Fitting a nanobody to a BspA surface protein

How can a binder cover oily side chains while satisfying the polar groups around them? That is the problem posed by this site on a bacterial BspA family leucine-rich repeat surface protein, where aromatic and aliphatic residues lie among amides, hydroxyls and exposed backbone.

The target sequence is: MKHKPTNVFELKELVRNEKINLGDIDTSNVGSFGLLFQNSTRKDFSGIETWGTSNVTYMVGTFSGAKHFNQDISSWDVSNVFEMSNMFLDADSFNQVVKWLGCS

The starting nanobody, and so the first lead, is: QVQLVESGGGLVQAGGSLRLSCVVSGSASILYDDGWYRQAPGKQRELVAAIEAGGTISYVDSVKGRFTISKDNAKKTVYLQMNSLKPEDTADYFCNLEYFDGDSGWVWGQGTQVTVSS

Co-folded model of the target and the binder:
């Protein structure tokens, strides 16, 4: 892992740089994914499936408007997330079955 | 519409203290991810302190032990208490907040200048 952000603001700055491979980011110290890829133009989301998410509590709008996002993130641990509204709003390419969506 | 107003900046002697406030007005109902940034002349903007939606707080190493971020959701206000100020803390300070009002977004304030004289 080449990058280890400690909050959503640092993580957002990293992911805005489309030259950074998402698999090089250690997300284990990040507590929020709020609006992380909102309206992102990024086309290559490979590596995002490896992100440690067990400390994440908030995922509102994470991929809202991310037109090219279609990565399988079923492996994510969302057990501590208290809100994830609009996570895929206007994510026009998203076509995955995500097992934890709709779980109560 | 959501608006941010920073206040509390000014001129202060080294070793002094200031408290910055960032007040959210308009239709925003809840503050989630909140951060203070600063930008010194000729330098890039840097994150100074953050409170994430779950309550986790983080600081840049250069301000740890001197600055404290806090918020009051009832007043829709985020604070930055700055103690033991140094000349290198001189910068424009900006808040950047996530709001929810049926649609989510990030909003920036206009900034408040902090000048620390030696």
């Amino acid at each position: 892992m080449k990058h280890k952000p400690t909050n959503v603001f640092e993580l957002k700055e990293l992911v805005r740089n489309e030259k950074i491979n998402l698999g090089d980011i250690d997300t284990s110290n990040v507590g929020s994914f709020g609006l992380l890829f909102q309206n992102s133009t990024r086309k290559d989301f490979s590596g995002i499936e490896t992100w440690g998410t067990s400390n994440v509590t908030y995922m509102v709008g994470t991929f809202s408007g991310a037109k090219h996002f279609n990565q399988d993130i079923s492996s994510w641990d969302v057990s501590n997330v208290f809100e994830m509204s609009n996570m895929f709003l206007d994510a026009d390419s998203f076509n995955q079955v995500v097992k934890w969506l709709g779980c109560s | 519409q959501v608006q941010l107003v920073e206040s509390g900046g000014g001129l202060v002697q080294a070793g002094g203290s200031l408290r910055l406030s960032c007040v959210v007005s308009g239709s925003a109902s809840i503050l989630y991810d909140d951060g203070w940034y600063r930008q010194a002349p000729g330098k890039q903007r840097e994150l100074v302190a953050a409170i994430e939606a779950g309550g986790t707080i983080s600081y840049v190493d250069s301000v740890k032990g001197r600055f404290t971020i806090s918020k009051d959701n009832a007043k829709k206000t985020v604070y930055l208490q700055m103690n033991s100020l140094k000349p290198e803390d001189t910068a424009d300070y900006f808040c950047n907040l996530e709001y929810f009002d049926g649609d989510s977004g990030w909003v920036w304030g206009q900034g408040t200048q902090v000048t620390v004289s030696s």

Residues are numbered sequentially along each chain, not by an antibody scheme. Nothing here is measured: all structures and effects on binding are a model's predictions.

What does G102S do in the binder's CDR3, where glycine only grazes target Asn86? It is predicted to be deleterious, so the lead stays. Serine brushes target Gln38 instead. Binder Glu98 gains a salt bridge to target Lys12 but loses its hydrogen bond to target Tyr58, and other contacts shift too. The loop may need glycine's flexibility.

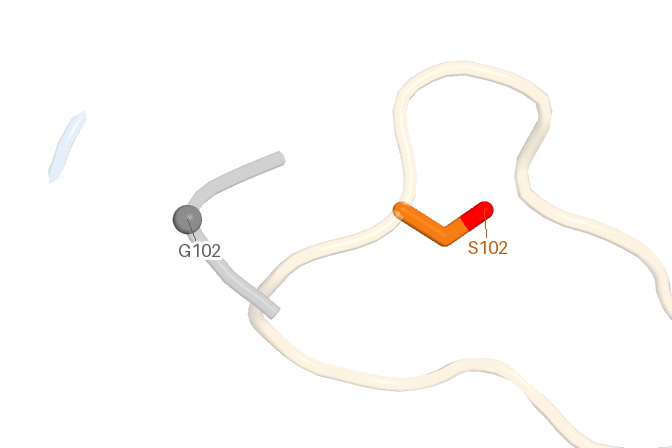
G102S, with the old binder laid onto the new pose and no target residue close enough to draw; close-ups show old side chains gray, new ones orange and target residues blue. Each close-up shows one of several predicted models, with close polar atoms joined by dashes; some don't hold up in repeat predictions, and the text doesn't count them.

Does it matter if D34N removes a charge from CDR1, where aspartate lightly touches target Phe9? The swap is predicted to be neutral and is not kept. Asparagine touches the ring just as lightly, while binder Asn96 gains packing on it and binder Glu52 loses a hydrogen bond to the backbone of target Ser32. The charge seems dispensable.

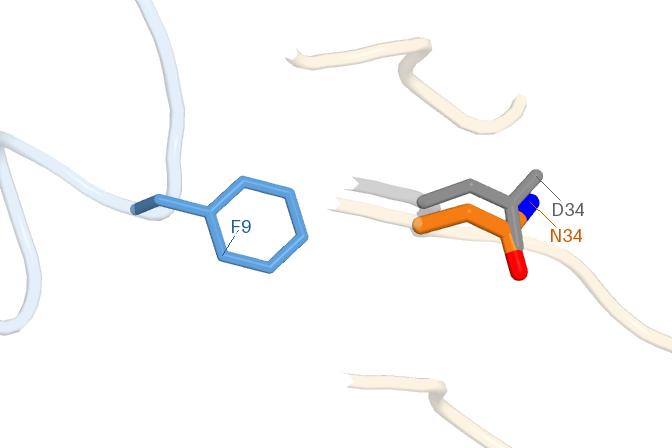
D34N beside target Phe9.

What if D34A replaces that aspartate while S58T changes a CDR2 serine that hydrogen-bonds to target Asn7? The modelled interface improves, and this mutant becomes the current lead. Binder Ala34 still only skims target Phe9. Binder Thr58 keeps the hydrogen bond and adds packing on target Thr6, plausibly through its extra methyl. Binder Phe100 also settles against target Val60 and Ser85. Neither swap can be credited alone.

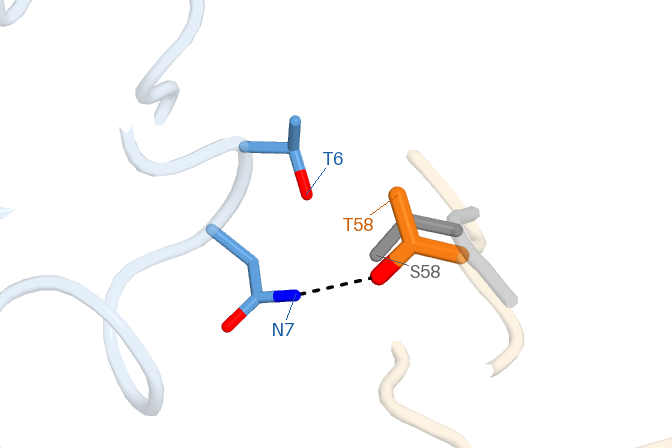
S58T with target Thr6 and Asn7.

How does the lead respond to Y32W, A50G and E52D together? In CDR1, tyrosine packs on target Tyr58 and Phe82. In CDR2, alanine rests on target Asn7 and Phe9, and glutamate hydrogen-bonds to the backbone of target Val8, Gly31 and Ser32. The mutant is far less likely to bind, by the model, and is dropped. No reliable pose emerges. A shorter aspartate may fail to reach those backbone groups, though the other swaps could be responsible.

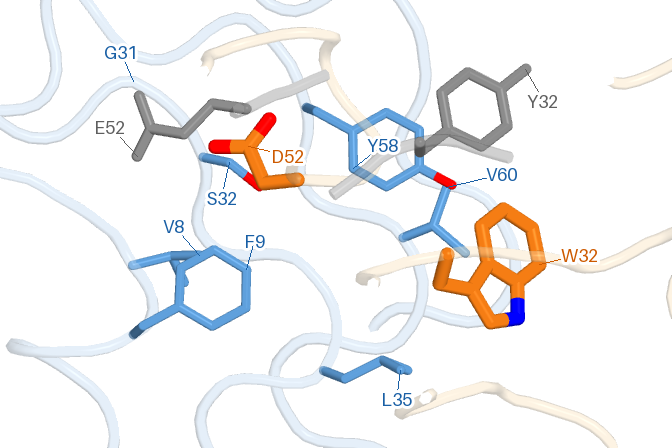
E52D and Y32W with target Val8, Phe9, Gly31, Ser32 and Tyr58.

What happens when G35P and G102L replace two binder glycines, one in CDR1 grazing target Phe9 and one in CDR3 grazing target Asn86? The pair is predicted to be strongly deleterious, and the lead stands. The model cannot place this mutant with confidence. Proline restricts the backbone and leucine needs room, so either could disturb the binder's shape.

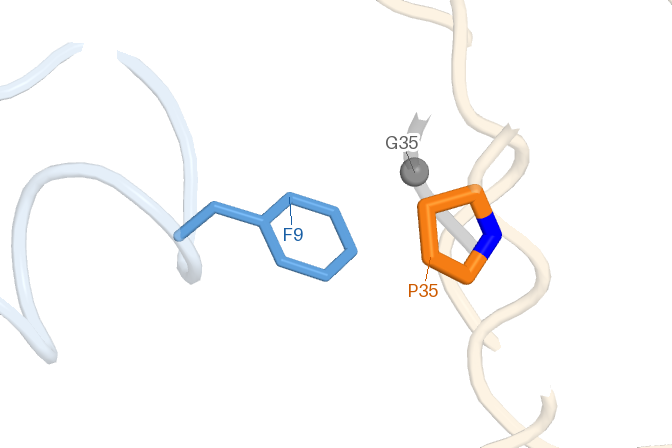
G35P near target Phe9.

What comes of the more hydrophobic set E52Y, A53I and E98I? Binder Glu52 holds the target backbone, binder Ala53 packs on target Tyr58 and Phe82, and binder Glu98 lies on target Gly34 and Leu35 while hydrogen-bonding to target Tyr58. The mutant is far inferior by the score and is set aside. It has no dependable pose. Lost hydrogen bonds and added bulk are both plausible causes.

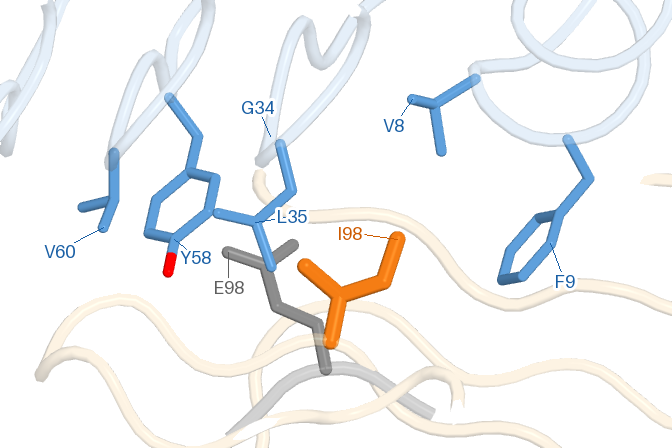
E98I, laid onto the earlier design's pose, with target Gly34, Leu35 and Tyr58.

What is the effect of T56S, at a CDR2 threonine with no steady target contact? It is predicted to be neutral, leaving the lead unchanged. Serine makes no lasting contact either, so the missing methyl probably has little to do at the interface.

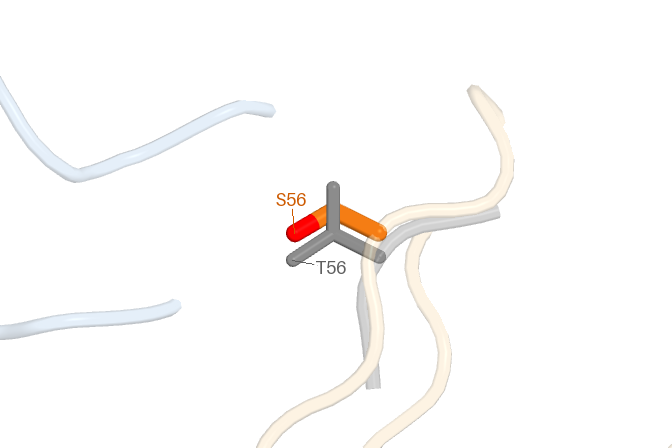
T56S, with no target residue close enough to draw.

How do D33Y, I51L and N96D fare? Binder Asp33 packs on target Val8 and Phe9 and hydrogen-bonds to target Ser32. Binder Ile51 just brushes target Phe9, and binder Asn96 hydrogen-bonds to target Lys12. The modelled interface deteriorates sharply, and the swaps are discarded. No convincing pose remains. Aspartate might seem a good partner for lysine, but any benefit could be masked by, for instance, a large ring displacing a small hydrogen-bonding side chain at binder position 33.

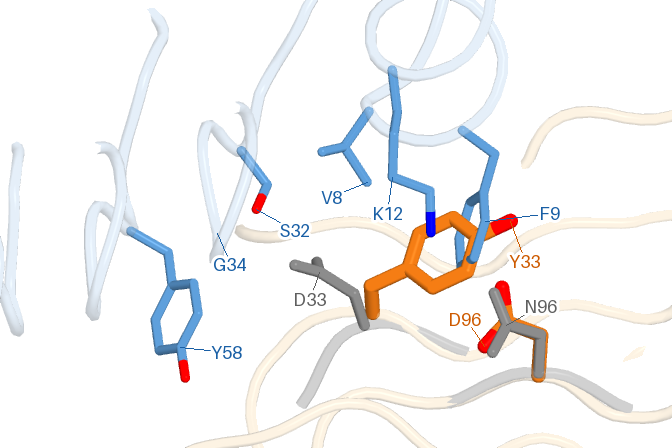
D33Y and N96D, laid onto the earlier design's pose, with target Val8, Phe9, Lys12 and Ser32.

What about A50M alone, lengthening the alanine that sits against target Asn7 and Phe9? By the model, this mutant is much less likely to bind, so alanine stays. The model finds no trustworthy arrangement of the two proteins. The likely reason is a tight fit, with room for a methyl beside the target's ring but little more.

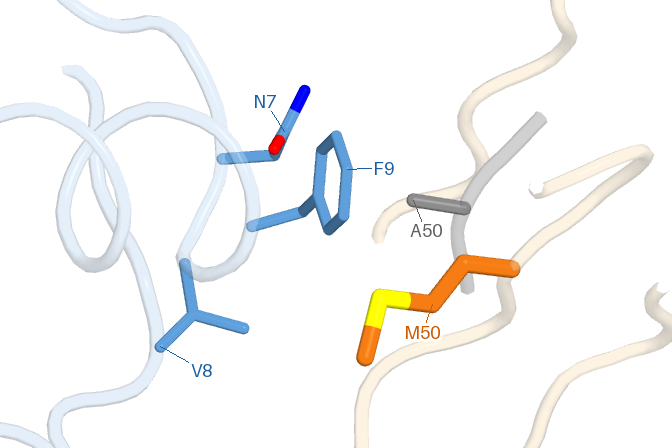
A50M with target Asn7, Val8 and Phe9.

What follows from trimming three side chains with T56S, E98G and S104A? The threonine has no steady contact. In CDR3, the glutamate touches target Gly34, Leu35 and Tyr58, and the serine packs on target Leu35. The combination is predicted to be beneficial and becomes the current lead.

Binder Gly98 keeps only a faint touch on target Leu35, while binder Ala104 packs on target Gln38 and hydrogen-bonds to it through its backbone. Binder Phe100 trades target Ser85 for Asn86 and Leu89, and binder Tyr32 and Ala53 leave target Phe82. Since T56S alone is neutral, the CDR3 swaps probably matter more, perhaps by letting the loop resettle without a charge beside a leucine.

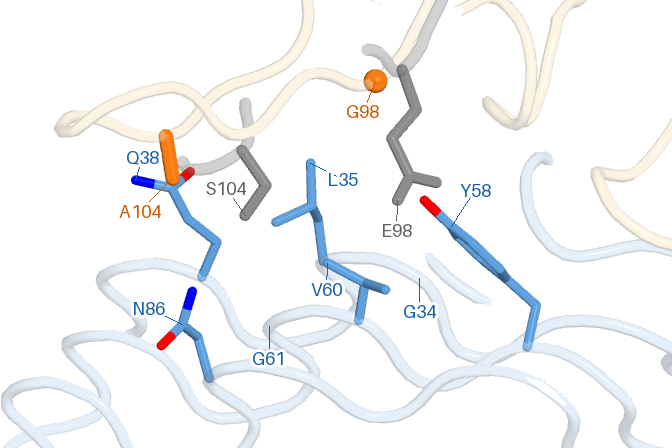
E98G and S104A with target Gly34, Leu35, Gln38 and Tyr58.

What do L31W and G35L do in CDR1, where leucine skims target Tyr58 and glycine skims target Phe9? The mutant is greatly inferior by the score and is not carried forward. Its pose is too uncertain to read. Both replacements of binder Gly35 now appear in poor mutants, hinting at limited space, though neither is tested alone.

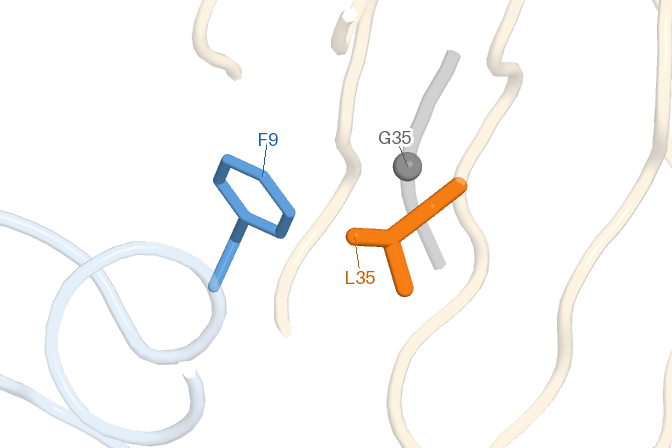
G35L near target Phe9.

What happens when Y32G removes a CDR1 tyrosine that by now only grazes target Tyr58? The mutant is more likely to bind, by the model, and takes over as the current lead. Glycine grazes the same residue. Binder Glu52 loses its hydrogen bond to the backbone of target Ser32, and binder Phe100 leaves target Leu89. The contacts do not explain the gain; possibly the loop sits more easily without an underused ring.

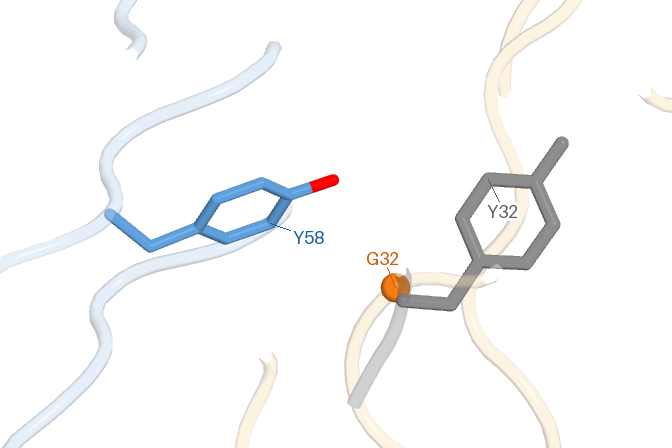
Y32G beside target Tyr58.

How does the lead take D33I with F100H? The aspartate touches target Val8, Phe9 and Ser32, and the phenylalanine covers target Val60, Ser85 and Asn86. The modelled interface deteriorates severely, so both residues stay. No credible pose is found. Isoleucine cannot hydrogen-bond through its side chain, and histidine is a more polar cover for valine, so either may contribute.

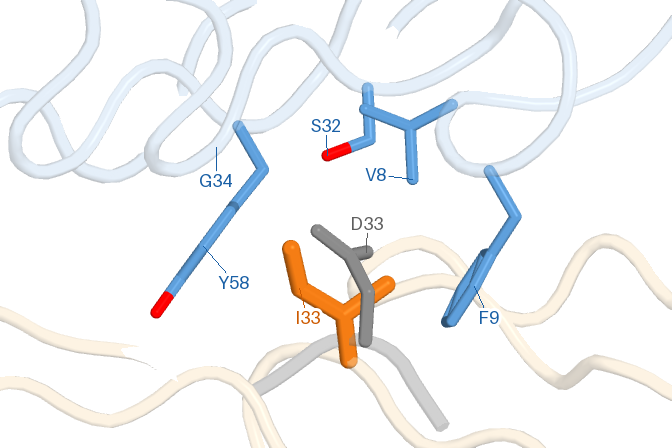
D33I with target Val8, Phe9 and Ser32.

And what of D33V alone, putting a small hydrophobic residue where aspartate meets target Val8, Phe9 and Ser32? It is predicted to be highly deleterious and is rejected. The pose again cannot be assigned. Despite its oily neighbours, this position seems to need the carboxylate that bonds to the serine, or aspartate's shape.

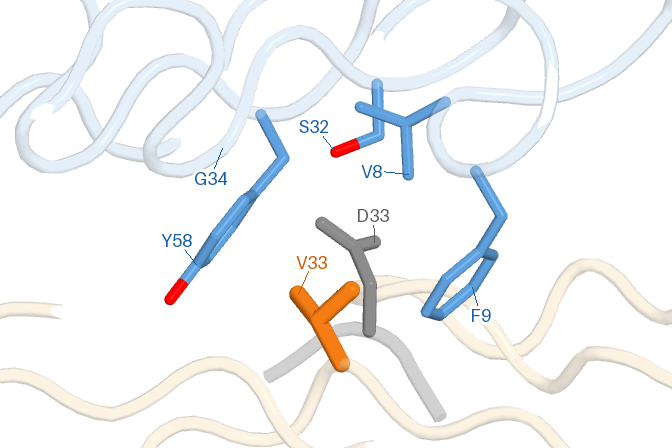
D33V with target Val8, Phe9 and Ser32.

What results from A50W, F100L and W106Y? The alanine lies on target Asn7 and Phe9, and the phenylalanine on target Val60, Ser85 and Asn86. The CDR3 tryptophan packs on target Phe9, Lys12 and Leu35 and hydrogen-bonds to that leucine's backbone. The mutant is far inferior by the score, and the lead holds.

The pose shifts. Binder Trp50 meets target Val8, binder Leu100 keeps only target Val60, and binder Tyr106 merely skims target Lys12, Gly34 and Gln38. Binder Asp33 and Asn96 also come off target Phe9. Bulk at position 50 may push the binder away, as A50M suggests, while the smaller CDR3 residues cover less surface.

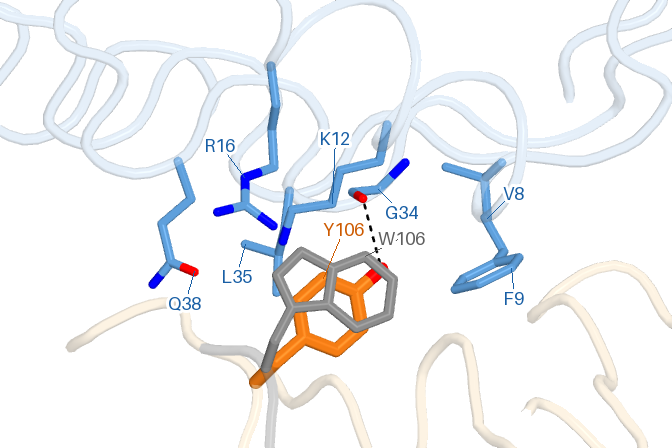
W106Y with target Phe9, Lys12, Gly34, Leu35 and Gln38.

What does D33T do, offering a hydroxyl where aspartate packs on target Val8 and Phe9 and bonds to target Ser32? The model makes this mutant far less likely to bind, and aspartate is retained. No well-defined pose appears. Polarity alone seems insufficient: like tyrosine, isoleucine and valine, threonine lacks aspartate's charge and shape.

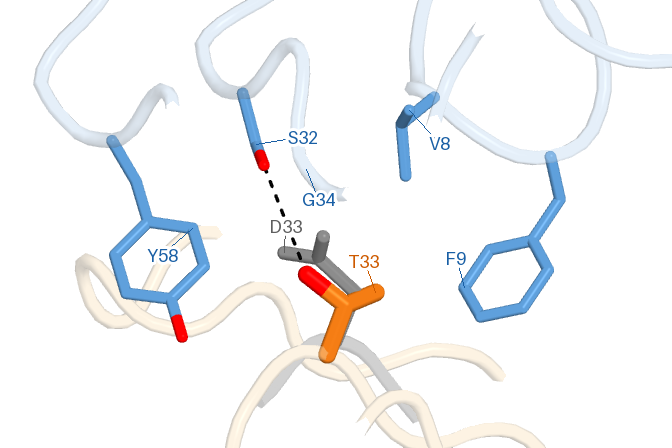
D33T with target Val8, Phe9 and Ser32.

The best design overall carries Y32G, D34A, T56S, S58T, E98G and S104A. It is far superior to the start by the score, with a confidently predicted interface.

Its sequence is: QVQLVESGGGLVQAGGSLRLSCVVSGSASILGDAGWYRQAPGKQRELVAAIEAGGSITYVDSVKGRFTISKDNAKKTVYLQMNSLKPEDTADYFCNLGYFDGDAGWVWGQGTQVTVSS

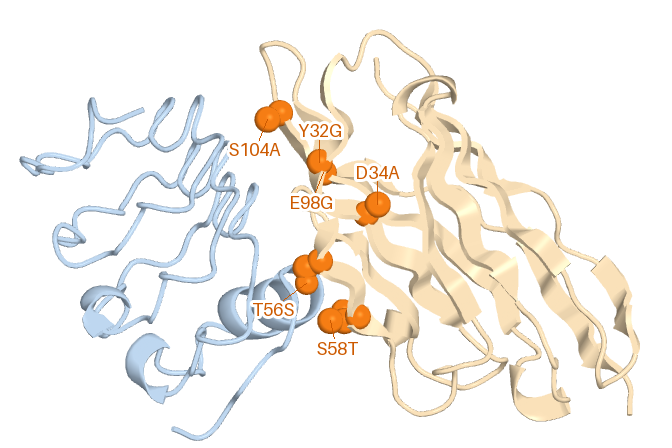
The final complex, with the target pale blue, the binder pale orange and side chains that differ from the start as orange spheres.

What, then, does this target want? The predictions favor enclosing target Phe9 with binder framework residues Tyr37 and Leu47, a small Ala50 and a broad Trp106. Around that core they favor specific polar partners: binder Asp33 for target Ser32, Glu52 for the backbone of target Val8 and Gly31, Thr58 for target Asn7, and Asn96 for target Lys12. Binder Phe100 covers target Val60, Ser85 and Asn86, and the backbone of binder Ala104 holds target Gln38.

The predictions also favor glycine at binder positions 32 and 102 and, less certainly, at 35 and 98. They argue most directly against replacing Asp33 or enlarging Ala50. Changing Glu52, Phe100 or Trp106 also looks risky, although that evidence comes only from combined swaps.